# Changing an antibody Fv against PII protein, residue by residue

The antibody Fv covered a patch of PII protein formed mainly by two helical stretches and an adjoining loop, a surface where hydrophobic side chains lay among charged ones.

Target sequence: MQEIKAYIKHHKLEAVTLALHRVQGVTGMSVAHVVGFGRSKVNTSAANPIDGAGDFVKHVKVEIVCHDQYVDEVVRVLKTVAHTGLRGDGRIFVSDVNRAIRIEDGAEDSTVV

Starting Fv: VH: QVQLQESGPGLVKPSETLSLTCTVSGFTEDDYEDHWVRQAPGKGLEWLGVIYSEGEAIYNTPFTSRLTISVDTSKNQFSLKLSSVTAADTAVYYCARLDSLGTLHWGQGTLVTVSS VL: EIVLTQSPDFQSVTPKEKVTITCRASQSVYMALHWYQQKPDQSPKLLIKHAASLMSGIPSRFSGSGSGTDFTLTINSLEAEDAATYYCQQDLNSPLTFGQGTKLEIK

This is the structural model for those sequences.
């Protein structure tokens, strides 16, 4: 069982959401608005000082937990549908989920996903 | 209400540069895409290019040598410059802005005629 | 470049009839397919985004369906005010492309 985190452009969120609803094994998705900075922003060629807020780039964070067999399709949808070909397209991270617990009843197995 | 208004000369001589500005009002988001689309009389819609609020642009392939799109975020404006125009560039030019919900807000369009 | 092919190019229809317009993409656009209505001397108006999401203020007689390469716009009881040209448009990849348009006229 794995967690997939993707940082994508705001205007791609609806298309990604609709495409992921068609993927088997995607039972839920969480979304948050985030700001961040990366290496390319540190080395910009801007001539004037940038206000502190100007160093951060806005993205949408998408989080999905699913069984291992569905991870490759989720990743494929994310990288295809969120793509523009320009800077700031974002990144996808995949990590292991060691425990999943349903708060409603305390269930603690892979069926809680 | 989000409103977009194209402004610029309605008549341009052949070989000169067509220059248009789109002014946006009623829009407060920091992330957006600004598009130019045109429509020759009696013809379909033709996408010219996009500029992102960060300043990067993508142009439709036939226009890459003649087209420049720019954005001025402090004035909530974006612009189009198309060089070396011919009669084939006569069209209604539309500006449009894509918001974070995936809604494209269109201007009214402005007719630009290329004629001697 | 993703080519969108609409069918039919032109249709003359009687009020209250069902109208179906198709759009075929040269490669999958997933759900990144949108439908516009354009009346004479007006800017395009977004009817449906992401294949099936009806925009606020658009009459419920309009609906969209499909995914991947095959998409359909349906008008389920044509009204006289629906006489217009309809375009599909994709925004999965640059360049953004439009279908060639479908002109609807009232008999």
């Amino acid at each position: 069982m794995q967690e997939i985190k993707a940082y994508i452009k705001h205007h791609k969120l609806e298309a990604v959401t609709l495409a992921l609803h068609r993927v088997q094994g995607v039972t839920g998705m969480s979304v948050a608005h985030v700001v961040g900075f990366g290496r390319s922003k540190v080395n910009t060629s801007a001539a004037n000082p940038i206000d502190g807020a100007g160093d951060f780039v806005k993205h949408v964070k998408v989080e999905i937990v699913c069984h291992d067999q569905y991870v490759d399709e989720v990743v494929r949808v994310l990288k295809t549908v969120a793509h523009t070909g320009l800077r700031g397209d974002g990144r996808i991270f995949v990590s292991d989920v060691n425990r999943a617990i349903r708060i409603e009843d305390g269930a603690e197995d892979s069926t809680v996903v | 209400q989000v409103q977009l208004q194209e402004s610029g000369p309605g008549l341009v001589k052949p070989s000169e540069t067509l220059s248009l500005t789109c002014t946006v009002s009623g829009f407060t988001e920091d992330d957006y895409e600004d598009h130019w689309v045109r429509q020759a009389p009696g013809k379909g819609l033709e996408w010219l290019g996009v500029i992102y609020s960060e300043g990067e642009a993508i142009y439709n392939t036939p226009f890459t040598s003649r087209l420049t799109i720019s954005v001025d975020t402090s004035k909530n404006q974006f612009s189009l410059k198309l060089s070396s125009v011919t009669a084939a560039d006569t069209a209604v030019y539309y500006c449009a802005r894509l918001d974070s919900l995936g809604t494209l807000h269109w201007g009214q369009g402005t007719l630009v005629t290329v004629s001697s | 470049e993703i080519v969108l092919t609409q069918s039919p190019d032109f249709q003359s229809v009687t009020p209250k009839e069902k109208v179906t317009i198709t759009c075929r993409a040269s490669q999958s656009v997933y759900m990144a397919l949108h439908w516009y209505q354009q009346k004479p001397d007006q800017s395009p108006k977004l009817l449906i985004k992401h294949a099936a999401s009806l925009m606020s203020g658009i009459p419920s007689r309009f609906s969209g369906s499909g995914s991947g390469t095959d998409f359909t716009l349906t008008i389920n009881s044509l009204e006289a005010e629906d006489a217009a040209t309809y375009y599909c448009q994709q925004d999965l990849n640059s360049p953004l492309t439009f279908g060639q348009g479908t002109k609807l006229e009232i008999k």

In the starting model, VL lay over the helices, meeting target K12, E14, A15, L18, A19, R22, T80 and V81. VH met target H11 and the loop residues L86 and R87. Binder residues are marked VH or VL throughout, and unmarked residues belong to the target. Numbering runs sequentially along each chain and follows no antibody scheme.

All complexes were modeled and all binding outcomes predicted, so nothing here was measured. Each mutant carried a single change and was compared with the template, the best design up to that point.

1. VH G102A added a methyl group in CDR-H3, where glycine had made no lasting contact with the target. The mutant was predicted to engage the target far more tightly than the starting Fv, and it became the template. The alanine rested against H11, and VH I58 gained a contact with G85. The methyl probably filled a small gap beside the histidine, and it may also have steadied the loop, since alanine allows fewer backbone conformations than glycine.

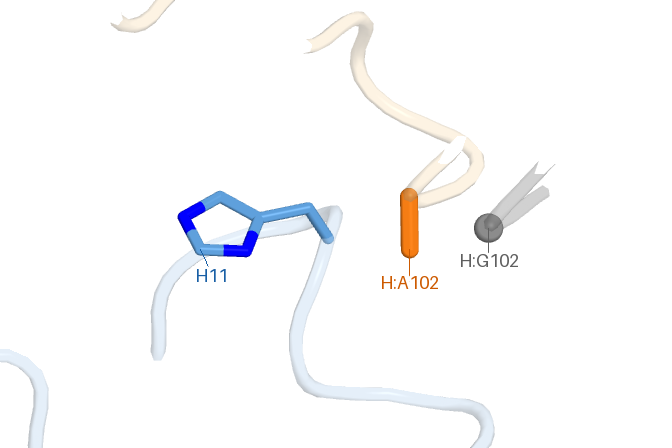
VH G102A beside target H11, with the old residue in gray, the new one in orange and the target in blue. Here and below, any dashes link polar atoms that lie close in one sampled model; the text counts only contacts that most of the models share.

2. VL L92E put a carboxylate in CDR-L3, in place of a leucine that lay against V81. Under this change, predicted affinity moved sharply downward. The mutant could not be placed reliably on the target, so its contacts were unknown. A plausible cause was the cost of stripping water from a charged group next to valine, which offers it no partner.

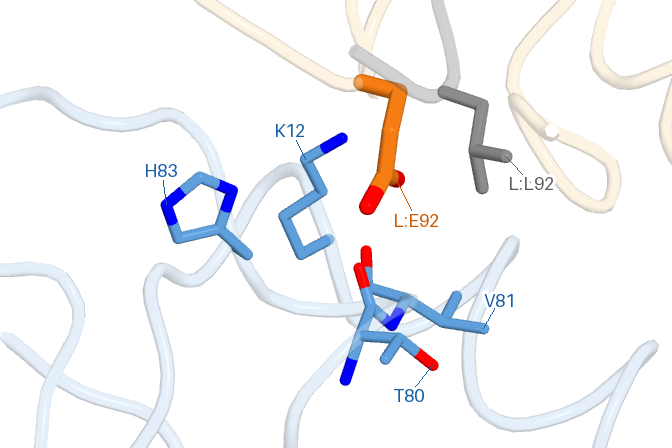
VL L92E with target K12, T80, V81 and H83.

3. VH Y52F removed the hydroxyl from a CDR-H2 tyrosine that touched K9 and L86. For this mutant, modeled association was strongly disfavored relative to the template. Phenylalanine still met L86 but no longer K9, and VH I58 parted from G85. A wholly nonpolar ring may have been a poor neighbor for the charged K9.

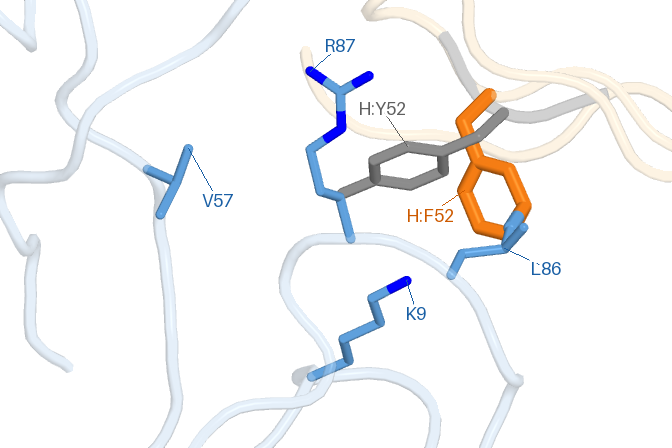
VH Y52F with target K9, V57, L86 and R87.

4. VL K49R exchanged a framework lysine, which formed a salt bridge with E14, for arginine. With the binder so modified, its predicted affinity fell steeply. Arginine kept the bridge and pressed against E14, while VH E56 gained a salt bridge with R87. These contacts did not explain the loss, although the larger guanidinium group may have fitted the site less comfortably.

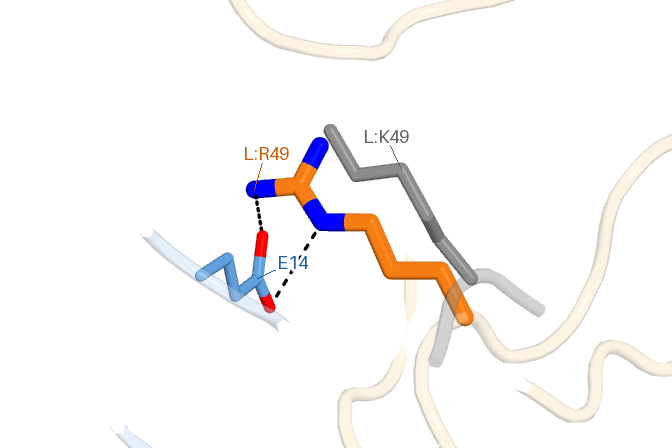
VL K49R with target E14.

5. VL H50A cut back a CDR-L2 histidine that hydrogen-bonded to E14 and lay across E14, A15 and L18. Taken on its own, the change appeared to disfavor predicted binding heavily. No trustworthy arrangement of the complex emerged. Alanine has neither the reach nor the polar atoms of the imidazole ring, so it presumably gave up both the hydrogen bond and much of the cover over this helix.

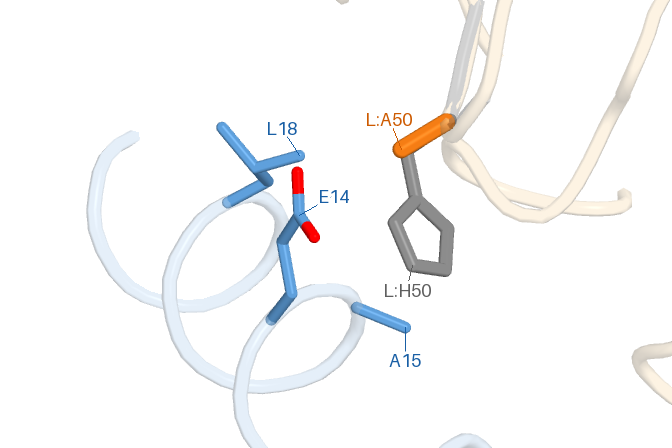
VL H50A, superimposed on the template's pose, with target E14, A15 and L18.

6. VH S100P placed proline in CDR-H3, where serine touched H10 and shared a backbone-to-backbone hydrogen bond with H11. The binder bearing it was predicted to engage the target far less tightly than the template. Proline still touched H10, but the backbone bond disappeared. VH I58 also left G85, while VL K49 added packing against E14. Proline lacks an amide hydrogen and restricts the backbone, and either property could have broken the bond.

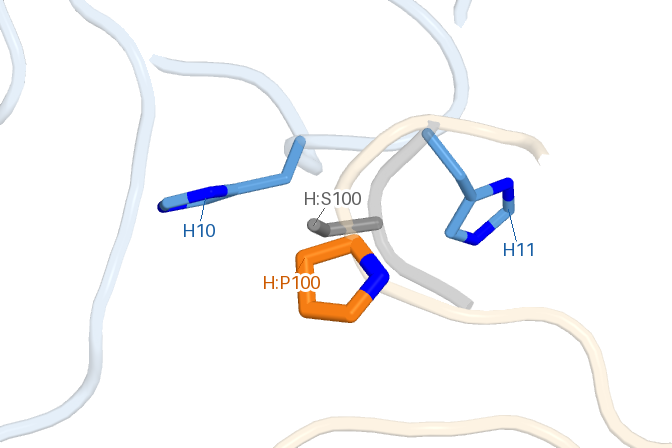
VH S100P with target H10 and H11.

7. VH E56M replaced a CDR-H2 glutamate that lay along L86 and R87 and hydrogen-bonded to the R87 backbone. Under this change, computed affinity moved a long way downward. Methionine retained only the L86 contact, and VH S100 came away from H10. Its thioether is uncharged and a poor hydrogen-bond acceptor, which suggested that the carboxylate had been what held R87.

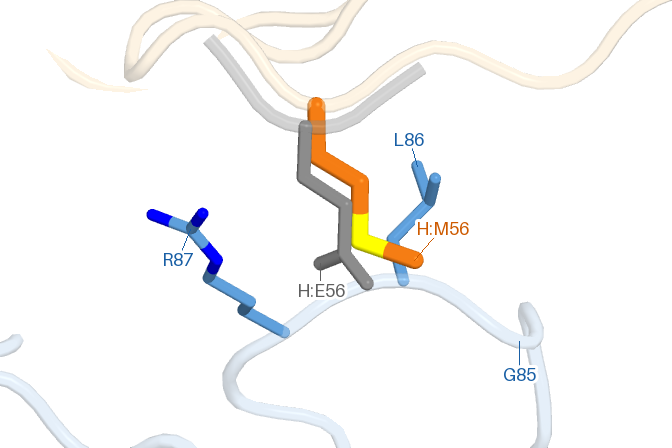
VH E56M with target G85, L86 and R87.

8. VL L92S substituted a small polar residue for the leucine resting on V81. The mutant's predicted association was strongly disfavored relative to the template. The Fv shifted on the target, and the serine formed a backbone hydrogen bond with H83. Salt bridges appeared from VH E56 to R87 and from VL D91 to K12, and VH D31 reached K58. However, VH E56 lost L86 and its bond to the R87 backbone, and VH I58 lost G85. The new polar contacts apparently could not repay the loss of hydrophobic packing.

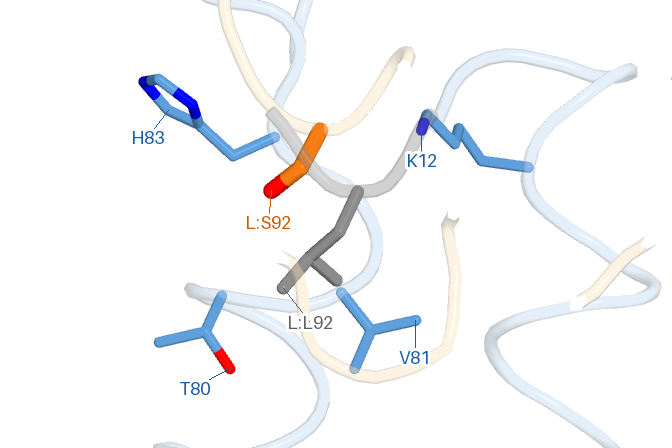
VL L92S with target K12, T80, V81 and H83.

9. VH E54D shortened a CDR-H2 glutamate that only grazed T44. Modified in this way, the binder fell in predicted affinity. Aspartate made no persistent target contact, VH E56 lost L86, and VH I58 lost G85. Because the original contact was so slight, the cost probably arose indirectly, through the way CDR-H2 sat against the target loop.

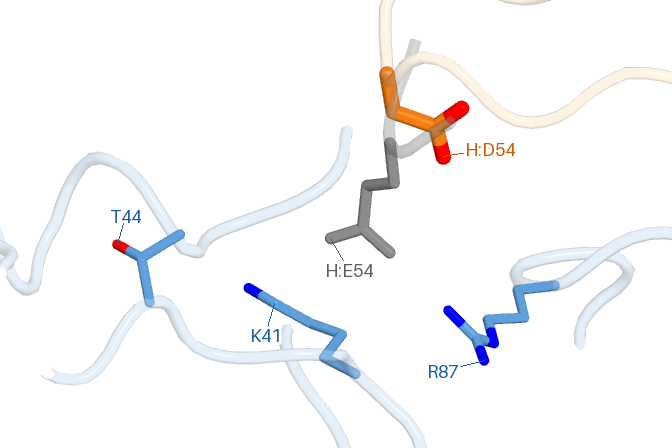
VH E54D with target K41, T44 and R87.

10. VH D99E lengthened a CDR-H3 aspartate that just brushed H11. By itself, the change appeared to disfavor modeled binding strongly. Glutamate brushed H11 too, but VH L98 and VH A102 both lost their packing against that histidine. VH I58 also left G85, although VH E56 gained a salt bridge with R87. The aspartate may have helped shape CDR-H3 so that its neighbors could reach the target.

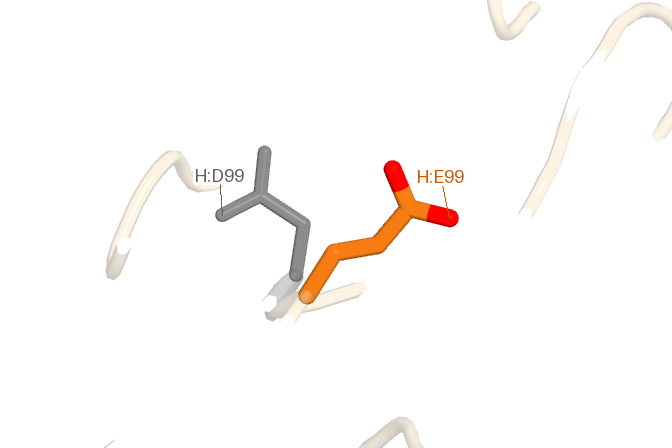
VH D99E, with no target residue near enough to be drawn.

11. VH S100R introduced a long, positive side chain at the serine that touched H10 and bonded to the H11 backbone. This mutant was expected to engage the target about as tightly as the template, and the change was not kept. Arginine preserved those contacts and added a hydrogen bond to H10, while VH E56 lost L86 and its bond to the R87 backbone. Gains and losses may have canceled. Set beside proline, the result suggested that the backbone bond mattered more here than side-chain size.

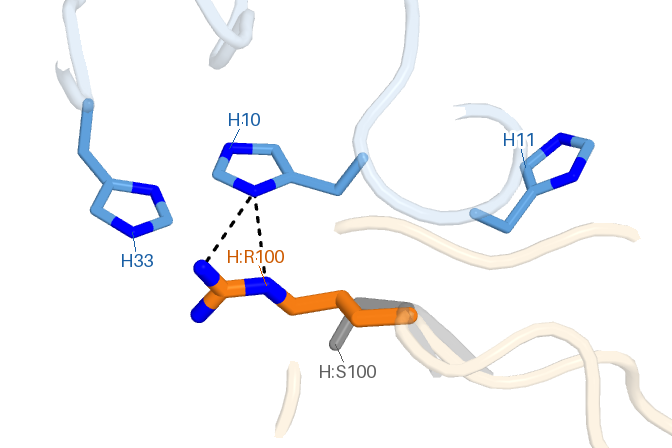
VH S100R with target H10, H11 and H33.

12. VH E56D removed a methylene from the glutamate that contacted L86 and R87 and bonded to the R87 backbone. Under this change, predicted affinity moved upward, and the mutant, which also carried VH G102A, became the template. Aspartate made the same contacts, so these alone did not account for the gain. A shorter acid has less freedom to lose on binding and may have held the same partners at lower cost.

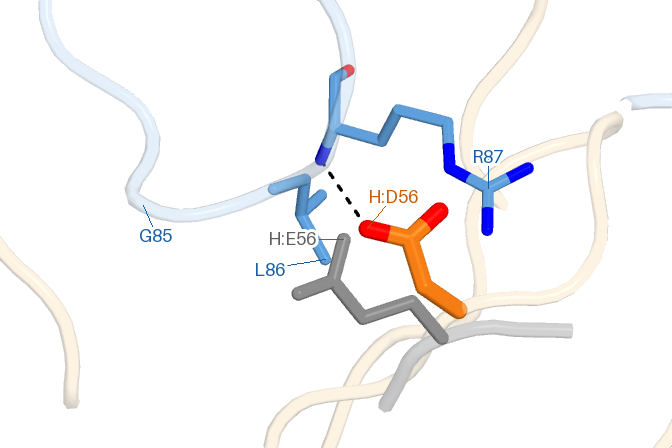
VH E56D with target G85, L86 and R87.

13. VL L92T put threonine in place of the leucine, which in this template lay against both T80 and V81. For the resulting binder, computed association was heavily disfavored relative to the template. Threonine only skimmed K12, T80 and H83, and VL Y30 lost a hydrogen bond to R76. Together with glutamate and serine, it pointed to a need for a nonpolar side chain long enough to reach V81.

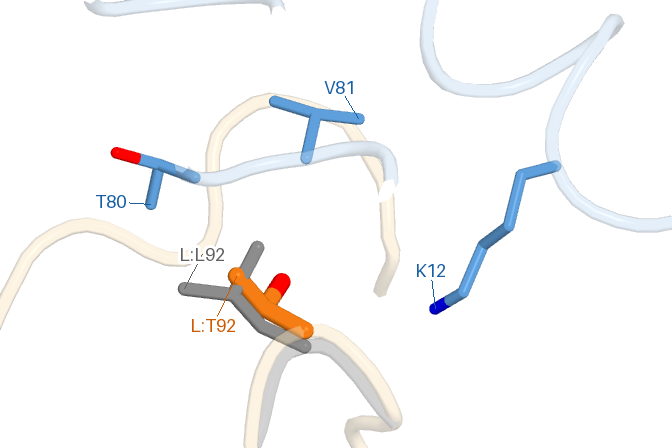
VL L92T with target K12, T80 and V81.

14. VL Y30R replaced a CDR-L1 tyrosine that covered A19, T80 and V81 and hydrogen-bonded to R76. With this modification, predicted affinity fell sharply. The model gave no dependable placement from which to read new contacts. Arginine probably made a poor substitute for a ring spanning the two helices, and it would have brought positive charge close to R76.

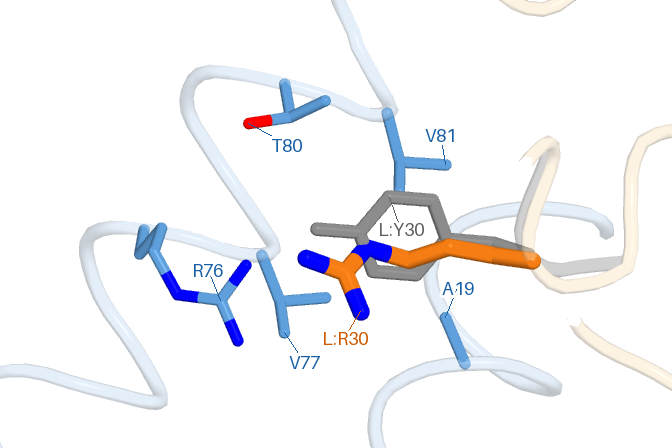
VL Y30R, superimposed on the template's pose, with target A19, R76, V77, T80 and V81.

15. VH E33D shortened a CDR-H1 glutamate that hydrogen-bonded to H11 and leaned on H11 and L86. Taken alone, the change appeared neutral for predicted binding, and the template kept its glutamate. Aspartate made only glancing contact with H11 and L86. The contacts did not show why this retreat cost so little, but the position seemed to accept either acid.

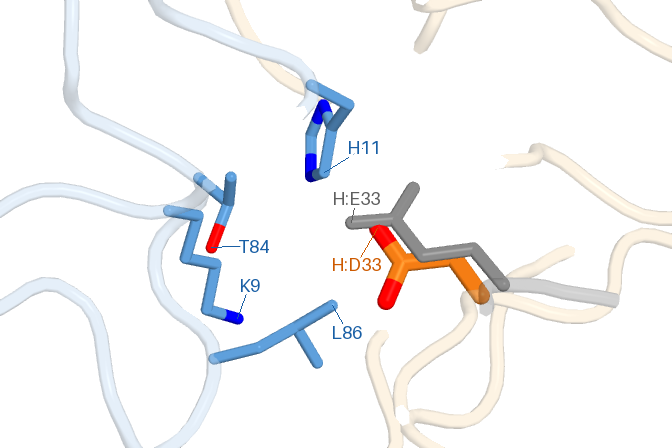
VH E33D with target K9, H11, T84 and L86.

16. VH D99H set an imidazole ring in place of the aspartate at the fringe of H11. The binder bearing it was predicted to engage the target much less tightly than the template. Histidine found no stable target contact, VH E33 and VH D56 both lost L86, and VH Y52 lost K9. As with glutamate here, the losses lay at other residues, which was consistent with a structural role for the aspartate.

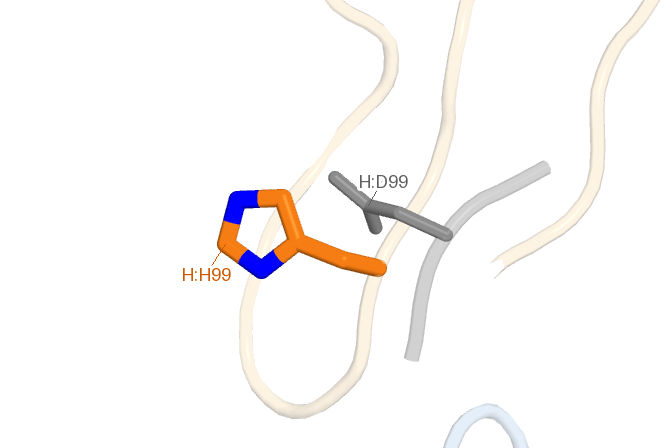
VH D99H, with no target residue within drawing range.

17. VH Y52S put a small hydroxyl-bearing residue in place of the tyrosine, which now touched K9, L86 and R87. Under this change, modeled affinity moved upward, and the mutant became the template. Serine scarcely reached L86, and VH D30 lost a salt bridge with K58, but VH E33 gained one with K9. Removing the ring may have made room for that pairing. Unlike phenylalanine, serine also kept the position polar, which may have suited the nearby lysine.

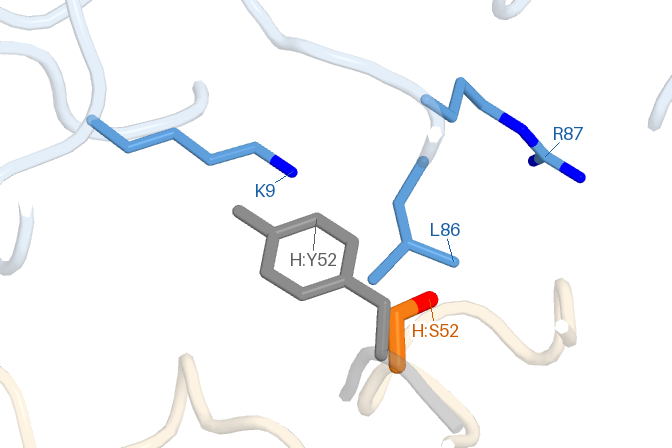
VH Y52S with target K9, L86 and R87.

18. VL H50I placed a branched hydrocarbon at the histidine that bonded to E14 and covered E14, A15 and L18. For this mutant, predicted association was disfavored relative to the template. Isoleucine covered the same residues but could not hydrogen-bond to E14, and VL Y30 lost its bond to R76. The penalty was milder than that of alanine on an earlier template, suggesting that both the bulk and the polarity of histidine contributed.

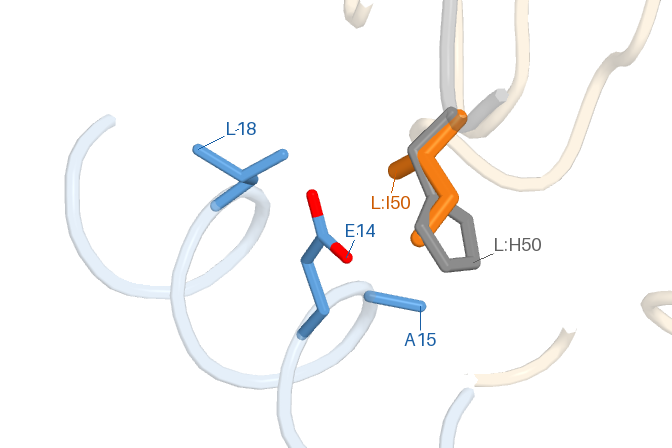
VL H50I with target E14, A15 and L18.

The best design overall was mutant 17, which combined VH G102A, VH E56D and VH Y52S with an unchanged VL. It was predicted to bind far better than the starting Fv, and its interface was modeled with confidence.

Final Fv: VH: QVQLQESGPGLVKPSETLSLTCTVSGFTEDDYEDHWVRQAPGKGLEWLGVISSEGDAIYNTPFTSRLTISVDTSKNQFSLKLSSVTAADTAVYYCARLDSLATLHWGQGTLVTVSS VL: EIVLTQSPDFQSVTPKEKVTITCRASQSVYMALHWYQQKPDQSPKLLIKHAASLMSGIPSRFSGSGSGTDFTLTINSLEAEDAATYYCQQDLNSPLTFGQGTKLEIK

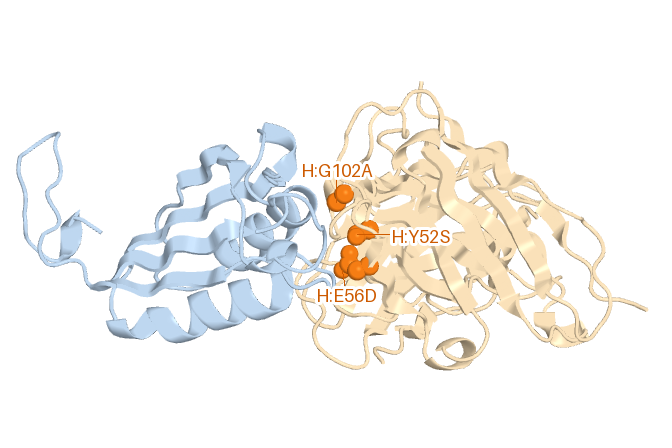
The whole final complex, with the target in pale blue, the binder in pale orange and the side chains that differ from the start as orange spheres.

Over the target's helices, the predictions favored nonpolar cover edged with polar bonds. That meant leucine at VL 92 against T80 and V81, tyrosine at VL 30 across A19, T80 and V81 with a bond to R76, and histidine at VL 50 with lysine at VL 49 to hold E14. They disfavored small polar or acidic residues at VL 92, arginine at VL 30 or VL 49, and aliphatic residues at VL 50.

Around H11, the predictions favored alanine over glycine at VH 102, alongside VH L98, and accepted either acid at VH 33 on the template tested. Serine and arginine both served at VH 100, where they kept the backbone hydrogen bond that proline lost. At the loop from G85 to R87, the preferred arrangement was a short acid at VH 56, hydrophobic packing from VH V50 and VH I58, and a small polar residue at VH 52. Methionine at VH 56 and phenylalanine at VH 52 were disfavored. The predictions also favored leaving VH D99 and VH E54 in place: they hardly touched the target, yet even swapping one acid for the other disturbed their neighbors' contacts.